Minibinder mutations against S-adenosylmethionine decarboxylase proenzyme

The starting design is a 76-residue minibinder modelled against S-adenosylmethionine decarboxylase proenzyme from Pseudomonadota, possibly just one domain of it. All structures and binding outcomes here come from computation, not experiment.

Target sequence: MAQPLPQITVGAEAEAVYARAEVQSVPAPVSFIRSQPQKKKSEAAIRPDDENKPKDYFVEKDGLRYAGSHLILDMWNAENLDNVEIVERALKDAVTAAGATLLHIHVHQFSGEGGISGVAVLAESHISVHTWPERGYAAFDIFMCGEAKPALAIPALKAAFRPDWVSVGEHKRGIF

Starting binder: PSAERLRVFELTADFMLEHEKFKDSLAKQGFTKESLVELAKNQGQGGFYIEHVDIDELLPLNTLADFENFKRKMNQ

The two are predicted to dock like this:
């Protein structure tokens, strides 16, 4: 019962669990990684109505240039905080609602407390969560750059967890 | 935070601690005026917002005008 060194071969087991948790049977190419930059560069030189296309992931607004908006969302007196399936679905729904693109998702439930830690990796950055079911509290961070709208993630998350109230703090990241 | 923002946070905490939509939930969670003000001070330089489930609208709390609107919405 001492402290063995389980990390020696944990990588293989963790990868197997992760592969099974990646339930998307639909082929998911990593099309969001810069796979065709050369053609886009020449196309950018000839762009009649290019204002709807992202130029890069930095945002230009009101004379400021920054990487994106980072929302710190606290949910109080929330439900379903110990349900892995609901947390995973809520994160996916939030990504869709924000107009972001999901690249990868992982949700882990801790033994003993039933709390959940989850992260959705996006082309636009991430959404993460950590829950305390015993307290009815969930902590989210929602960071998105580009054309995504991180505030639109909030209604989708509230629908899944039904908090009595929430607070949101906003940080603009990468201002120059 | 600016002096105006700090004033708004204090007014909001006082209002929430006495309001029917919040007071029972805040008491259950163990909030005090001081902890509510600290929550707001630590949440973000780009803006602070609160939504109550009965209102279903995220309301800013960054200016005195925001606070007056927040009170109006919570009392409707």
């Amino acid at each position: 019962m001492a402290q063995p060194l389980p990390q020696i071969t944990v990588g293989a087991e963790a990868e197997a669990v992760y592969a099974r948790a990646e339930v998307q049977s639909v082929p998911a190419p990593v099309s969001f990684i810069r796979s065709q930059p050369q053609k886009k560069k020449s196309e950018a030189a000839i762009r009649p109505d290019d204002e709807n296309k992202p130029k890069d992931y930095f945002v230009e607004k009101d004379g400021l240039r920054y990487a994106g908006s980072h929302l710190i969302l606290d949910m109080w007196n929330a439900e379903n905080l110990d349900n892995v399936e609901i947390v995973e679905r809520a994160l996916k729904d939030a990504v869709t609602a924000a107009g972001a693109t999901l690249l990868h998702i992982h949700v882990h439930q801790f033994s003993g407390e039933g709390g959940i830690s989850g992260v959705a990796v996006l082309a636009e950055s991430h959404i993460s969560v950590h829950t305390w079911p015993e307290r009815g509290y969930a902590a989210f961070d929602i960071f998105m750059c580009g054309e995504a709208k991180p505030a639109l993630a909030i209604p989708a998350l509230k629908a899944a967890f039904r908090p009595d109230w929430v607070s949101v703090g906003e940080h603009k990241r990468g201002i120059f | 935070p600016s002096a105006e923002r700090l004033r708004v946070f204090e007014l909001t905490a006082d209002f929430m601690l006495e309001h029917e939509k919040f007071k029972d939930s805040l008491a259950k969670q163990g909030f005090t005026k001081e902890s509510l003000v600290e929550l707001a001070k630590n949440q973000g330089q780009g803006g602070f917002y609160i939504e109550h489930v009965d209102i279903d609208e995220l309301l800013p709390l960054n200016t005195l005008a925001d606070f007056e609107n927040f009170k109006r919405k919570m009392n409707q």

The binder lays its first strand alongside a target strand, with backbone hydrogen bonds running from target D164 to E170. Binder M16, F22, L26, F31 and I50 gather around target W165, while Q29 and F31 rest on target W76. Binder E51 and D56 form salt bridges with target K158. Each design below is compared with the parent sequence, meaning the best one so far.

1. S25→T with L36→K ranks far worse. S25, in helix 2, hydrogen bonds to target N77 in the parent, and L36, in helix 3, grazes target W165. The variant cannot be placed reliably, so its contacts are unknown. A charge beside the hydrophobic cluster may be costly, as may a β-branched residue in a helix.

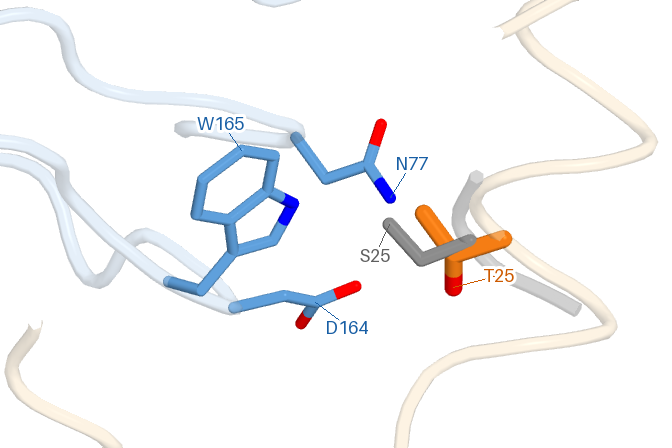
S25→T overlaid on the parent pose near target N77, D164 and W165, with the old side chain gray, the new one orange and target residues blue. Throughout, dashed lines are the polar contacts of just the one model drawn; the text counts only contacts that most of the models share.

2. For Q45→S and L58→I, the predicted effect is negative. Both are loop positions, and the binder shifts: residue 45 trades target H171 for F32, and residue 58 trades target V168 for I154. The shorter serine and differently branched isoleucine may fit the original arrangement less well.

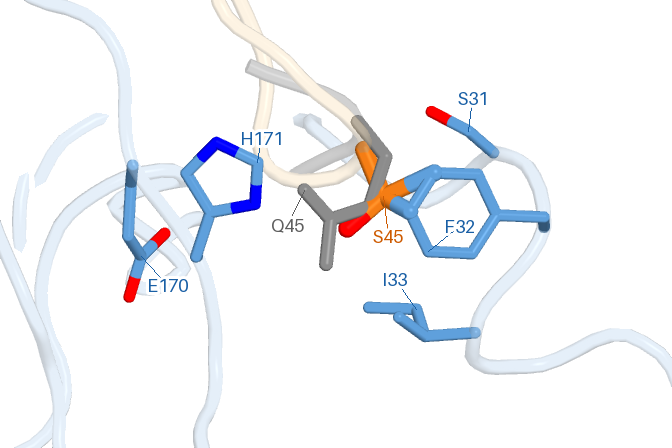
Q45→S with target F32, E170 and H171, the old binder overlaid on the new pose.

3. G44→R plus E51→Q gives much lower predicted affinity. Strand residue 51 keeps its backbone bond to target V166, but its salt bridge with target K158 becomes a neutral hydrogen bond. Loop residue R44 only brushes target H171. Binder D56 also loses its salt bridge, and Q45 leaves target H171. Lost charge pairing or lost glycine flexibility could contribute.

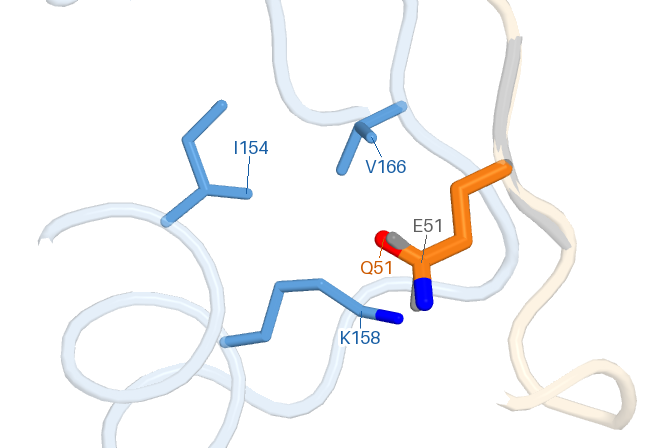
E51→Q with target I154, K158 and V166, the old binder overlaid on the new pose.

4. L39→M and V53→S are computed to be favorable. In helix 3, L39 hardly reaches the target, whereas the longer, flexible methionine packs against target W165. Loop residue S53 keeps the backbone pairing with target D164 and adds a side-chain hydrogen bond to that backbone. Binder Q29 also settles against target N77. Either mutation could explain the gain, and this becomes the parent sequence.

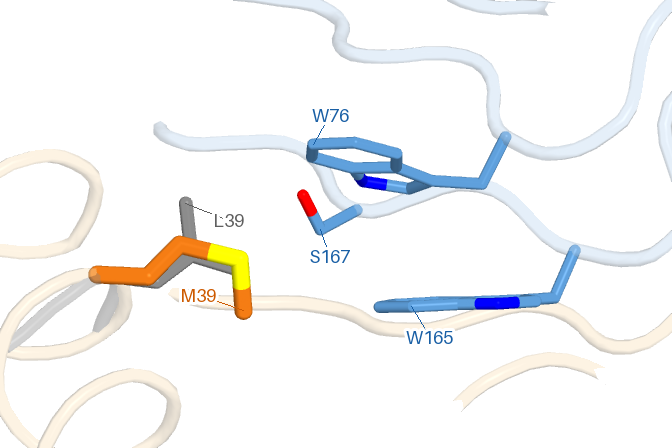
L39→M with target W76, W165 and S167, the old binder overlaid on the new pose.

5. With I55→T and N62→S, predicted affinity is higher. Neither loop position touches the target steadily, before or after. Elsewhere, binder S25 gains a hydrogen bond to target D164, and binder Q43 loses a backbone bond to target H171. The contacts offer no clear explanation. Both mutations carry forward.

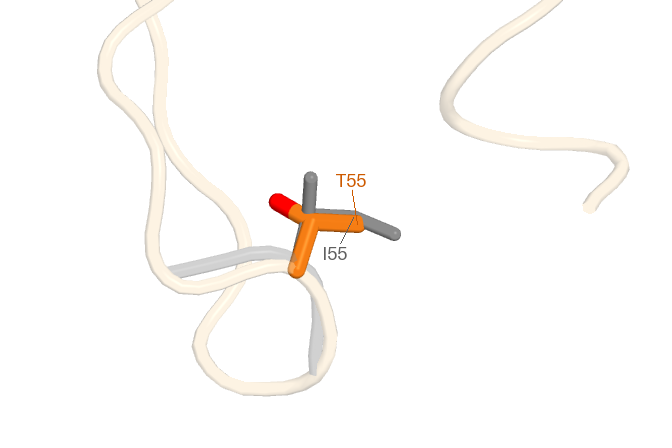
I55→T, the old binder overlaid on the new pose, with no target residue close enough to draw.

6. E51→L, H52→A and T63→N together rank better. Strand residue 51 gives up its salt bridge with target K158 but stays paired with target V166. Next door, H52 had little contact, while A52 hydrogen bonds to target K158 through its backbone, as T55 now does too. Loop residue 63 stays clear of the target. Binder M39 gains target S167, although S53 loses its side-chain bond and L58 leaves target V168. Backbone bonds may compensate for the missing charge, so the lost E51 salt bridge alone is a doubtful explanation for design 3. This is the new parent sequence.

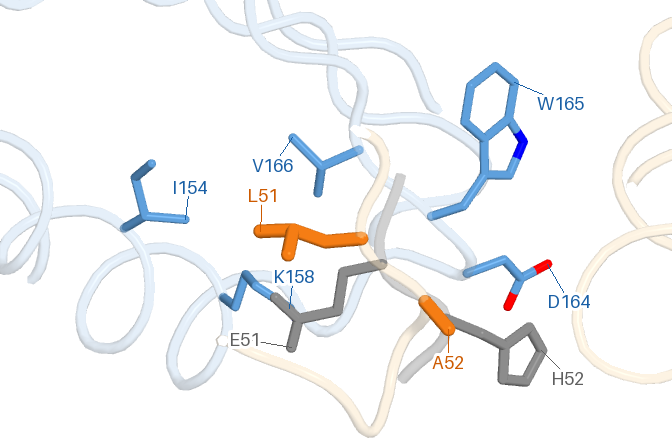
E51→L and H52→A with target K158, D164, W165 and V166.

7. Q43→K with S53→Q is predicted to be neutral. In helix 3, Q43 hydrogen bonds to target I72 and S167; lysine exchanges those bonds for a salt bridge with target D74 and keeps the packing along target S167 to G169. Loop residue Q53 adds hydrogen bonds to target K158, R162 and P163. Gains and losses may cancel, and the parent sequence stays.

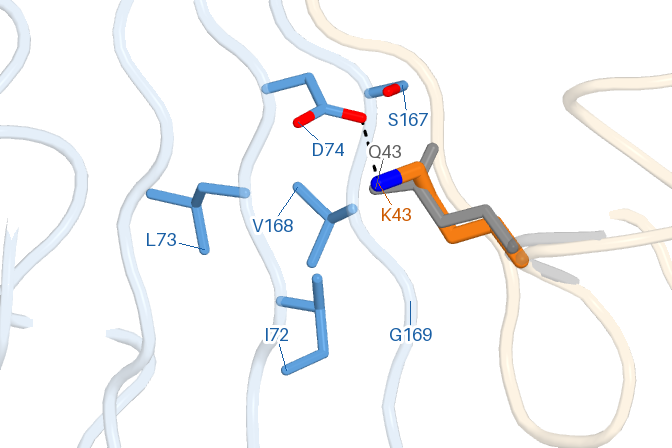
Q43→K with target I72, D74, S167, V168 and G169.

8. The predicted effect of A52→K and D56→G is strongly negative. In the parent, strand residue A52 and loop residue D56 both engage target K158, and D56 also rests on target P155. No dependable pose emerges for the variant. Adding a positive charge near the target lysine while removing its acidic partner plausibly hurts, and glycine may loosen the loop.

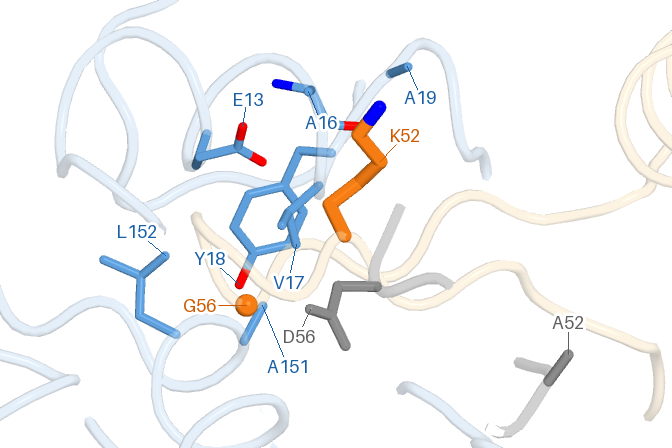
D56→G and A52→K overlaid on the parent pose, with target E13, A16, V17 and A151.

9. L26→N and L51→Y are computed to be highly unfavorable. L26, in helix 2, normally packs on target W165, and L51 pairs with target V166. The variant's placement is uncertain. Polar asparagine is probably a poor partner for the tryptophan ring, and tyrosine may crowd the strand.

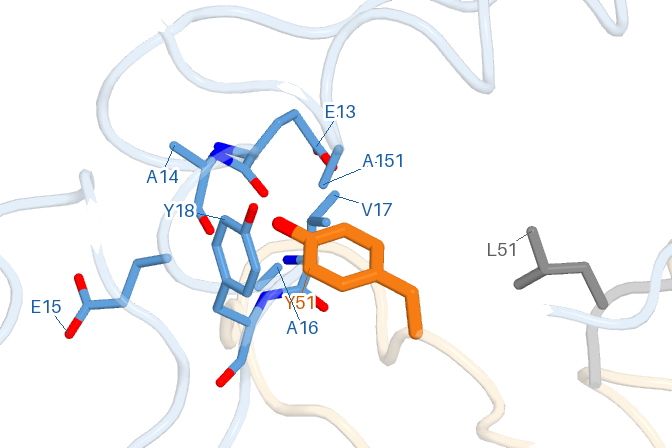
L51→Y overlaid on the parent pose, with target A16, V17, Y18 and A151.

10. M39→Q, G46→D and E57→I lower the predicted affinity. Helix residue 39 exchanges packing on target W165 and S167 for a hydrogen bond to the serine. In the loops, residue 57 loses target A16, while D46 engages target E170, H171 and K172, where glycine made little contact. The pose moves, and the new contacts apparently fail to replace the lost packing.

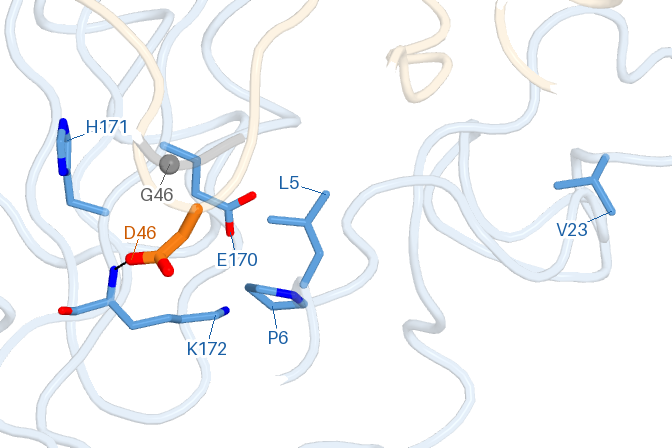
G46→D with target E170, H171 and K172.

11. S25→Q, Q43→H and L58→V rank much worse. Helix residue 25 keeps its hydrogen bond to target N77 but loses the one to target D164. In helix 3, H43 packs on target I72 and G169 without glutamine's hydrogen bonds. Loop residue L58, which in this parent bonds to target V17 and packs on it and I154, becomes a valine that scarcely reaches the isoleucine. The binder shifts, and the cost may be shared among these sites.

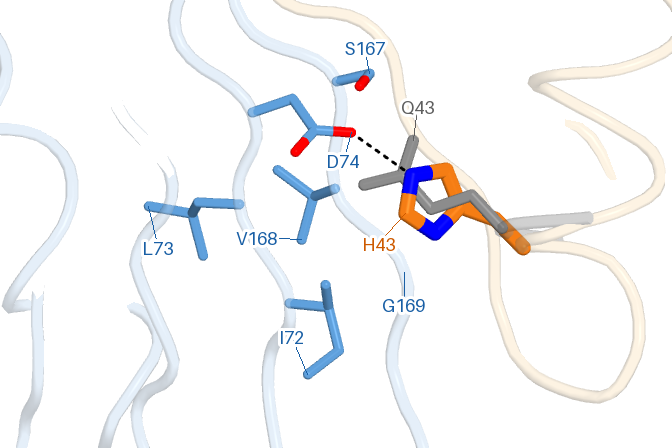
Q43→H with target I72, D74, S167 and G169.

12. S25→Y, F31→H and Y49→K are predicted to be strongly deleterious. Loop residue 31 keeps target W76 but loses W165. Strand residue 49 remains paired with target V168, yet loses tyrosine's packing on target A21, V168 and E170 and its hydrogen bond to the glutamate, leaning instead on target V17 and Y18. In the shifted pose, helix residue Y25 lies on target W76 and N77, while binder Q29 loses target W76 and R135. Weaker packing at 31 and 49 and crowding at 25 are plausible causes.

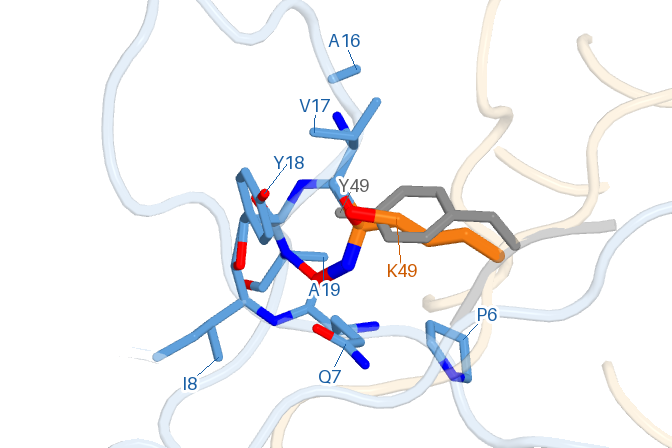
Y49→K with target A16, V17 and Y18, the old binder overlaid on the new pose.

13. Predicted affinity is far lower with F22→Y, L36→R and L51→H. Loop residue F22 packs on target W165 in the parent, L36 sits at that cluster's edge, and L51 pairs with target V166. The model finds no convincing arrangement for the variant. As in design 1, a charge at 36 is suspect, though the added hydroxyl or the histidine could also be responsible.

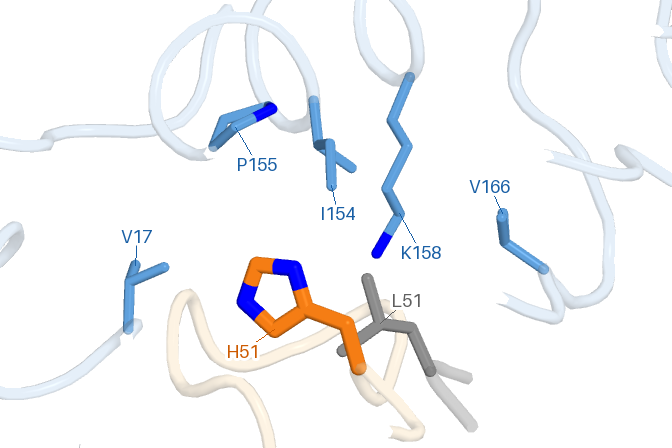
L51→H overlaid on the parent pose, with target I154, K158 and V166.

14. Q43→R with Y49→V ranks worse. Helix residue R43 forms a salt bridge with target D74 and hydrogen bonds to target S167, but loses the bond to target I72 and some packing. Strand residue V49 keeps only the backbone pairing with target V168. Binder L51 and L58 pick up contacts with target V166 and A151, respectively. Since design 7 tolerates a positive charge at 43, the missing tyrosine is the likelier cause, though it is not isolated.

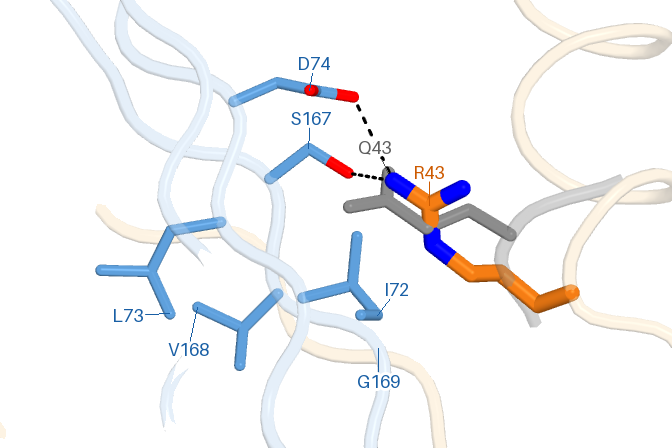
Q43→R with target I72, D74, S167 and G169.

15. For L26→Y and L51→R, the predicted effect is sharply negative. The parent's helix contact with target W165 and strand pairing with target V166 cannot be assessed in the variant, whose pose is unresolved. Tyrosine may overfill the cluster, and arginine may repel target K158. As in design 9, both positions change together, so neither can be singled out.

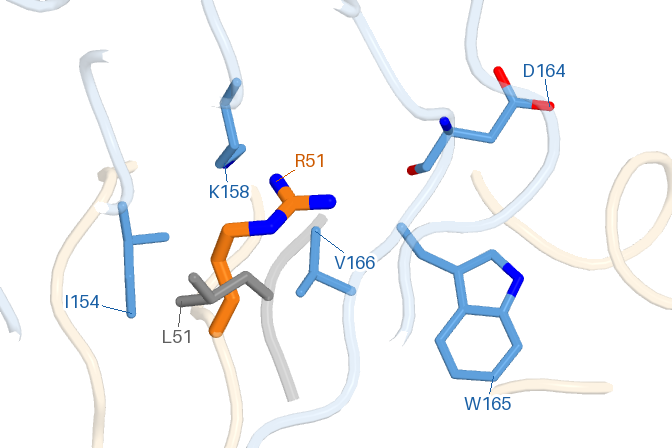
L51→R overlaid on the parent pose, with target I154, K158 and V166.

The best overall is design 6, carrying L39→M, E51→L, H52→A, V53→S, I55→T, N62→S and T63→N. It ranks far better than the start, and its interface is predicted with confidence.

Final binder: PSAERLRVFELTADFMLEHEKFKDSLAKQGFTKESLVEMAKNQGQGGFYILASDTDELLPLSNLADFENFKRKMNQ

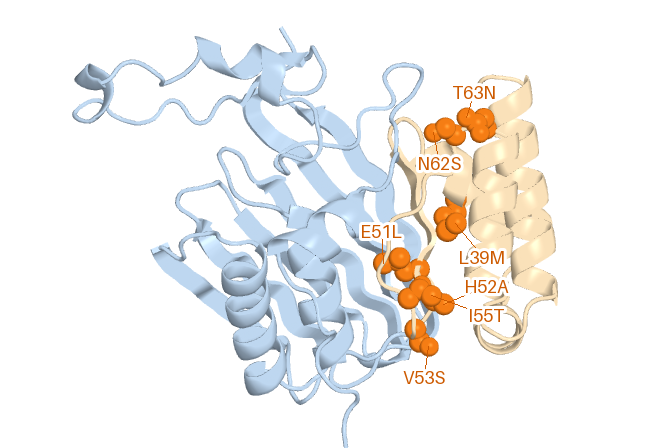
The final complex, with the target pale blue, the binder pale orange and side chains that differ from the start as orange spheres.

The predictions favor a binder that pairs its backbone with the target strand from D164 to E170 and surrounds target W165 with nonpolar side chains: M16, F22, L26, F31, M39 and I50. Binder Y49 supplies a ring and a hydroxyl for target V168 and E170, and L58 covers target V17 and I154. Among polar positions, they favor a small serine at 25 for target N77 and D164, glutamine at 29 for target W76 and N77, and a long hydrogen-bonding side chain such as glutamine or lysine at 43. Target K158 is well served by binder D56 and the backbone of A52 and T55, with leucine at 51.

They disfavor charged or polar replacements around target W165, larger residues at binder 25, aromatic or basic residues at 51, and giving up Y49 or D56. Every design combines mutations, so these single-position preferences remain inferences.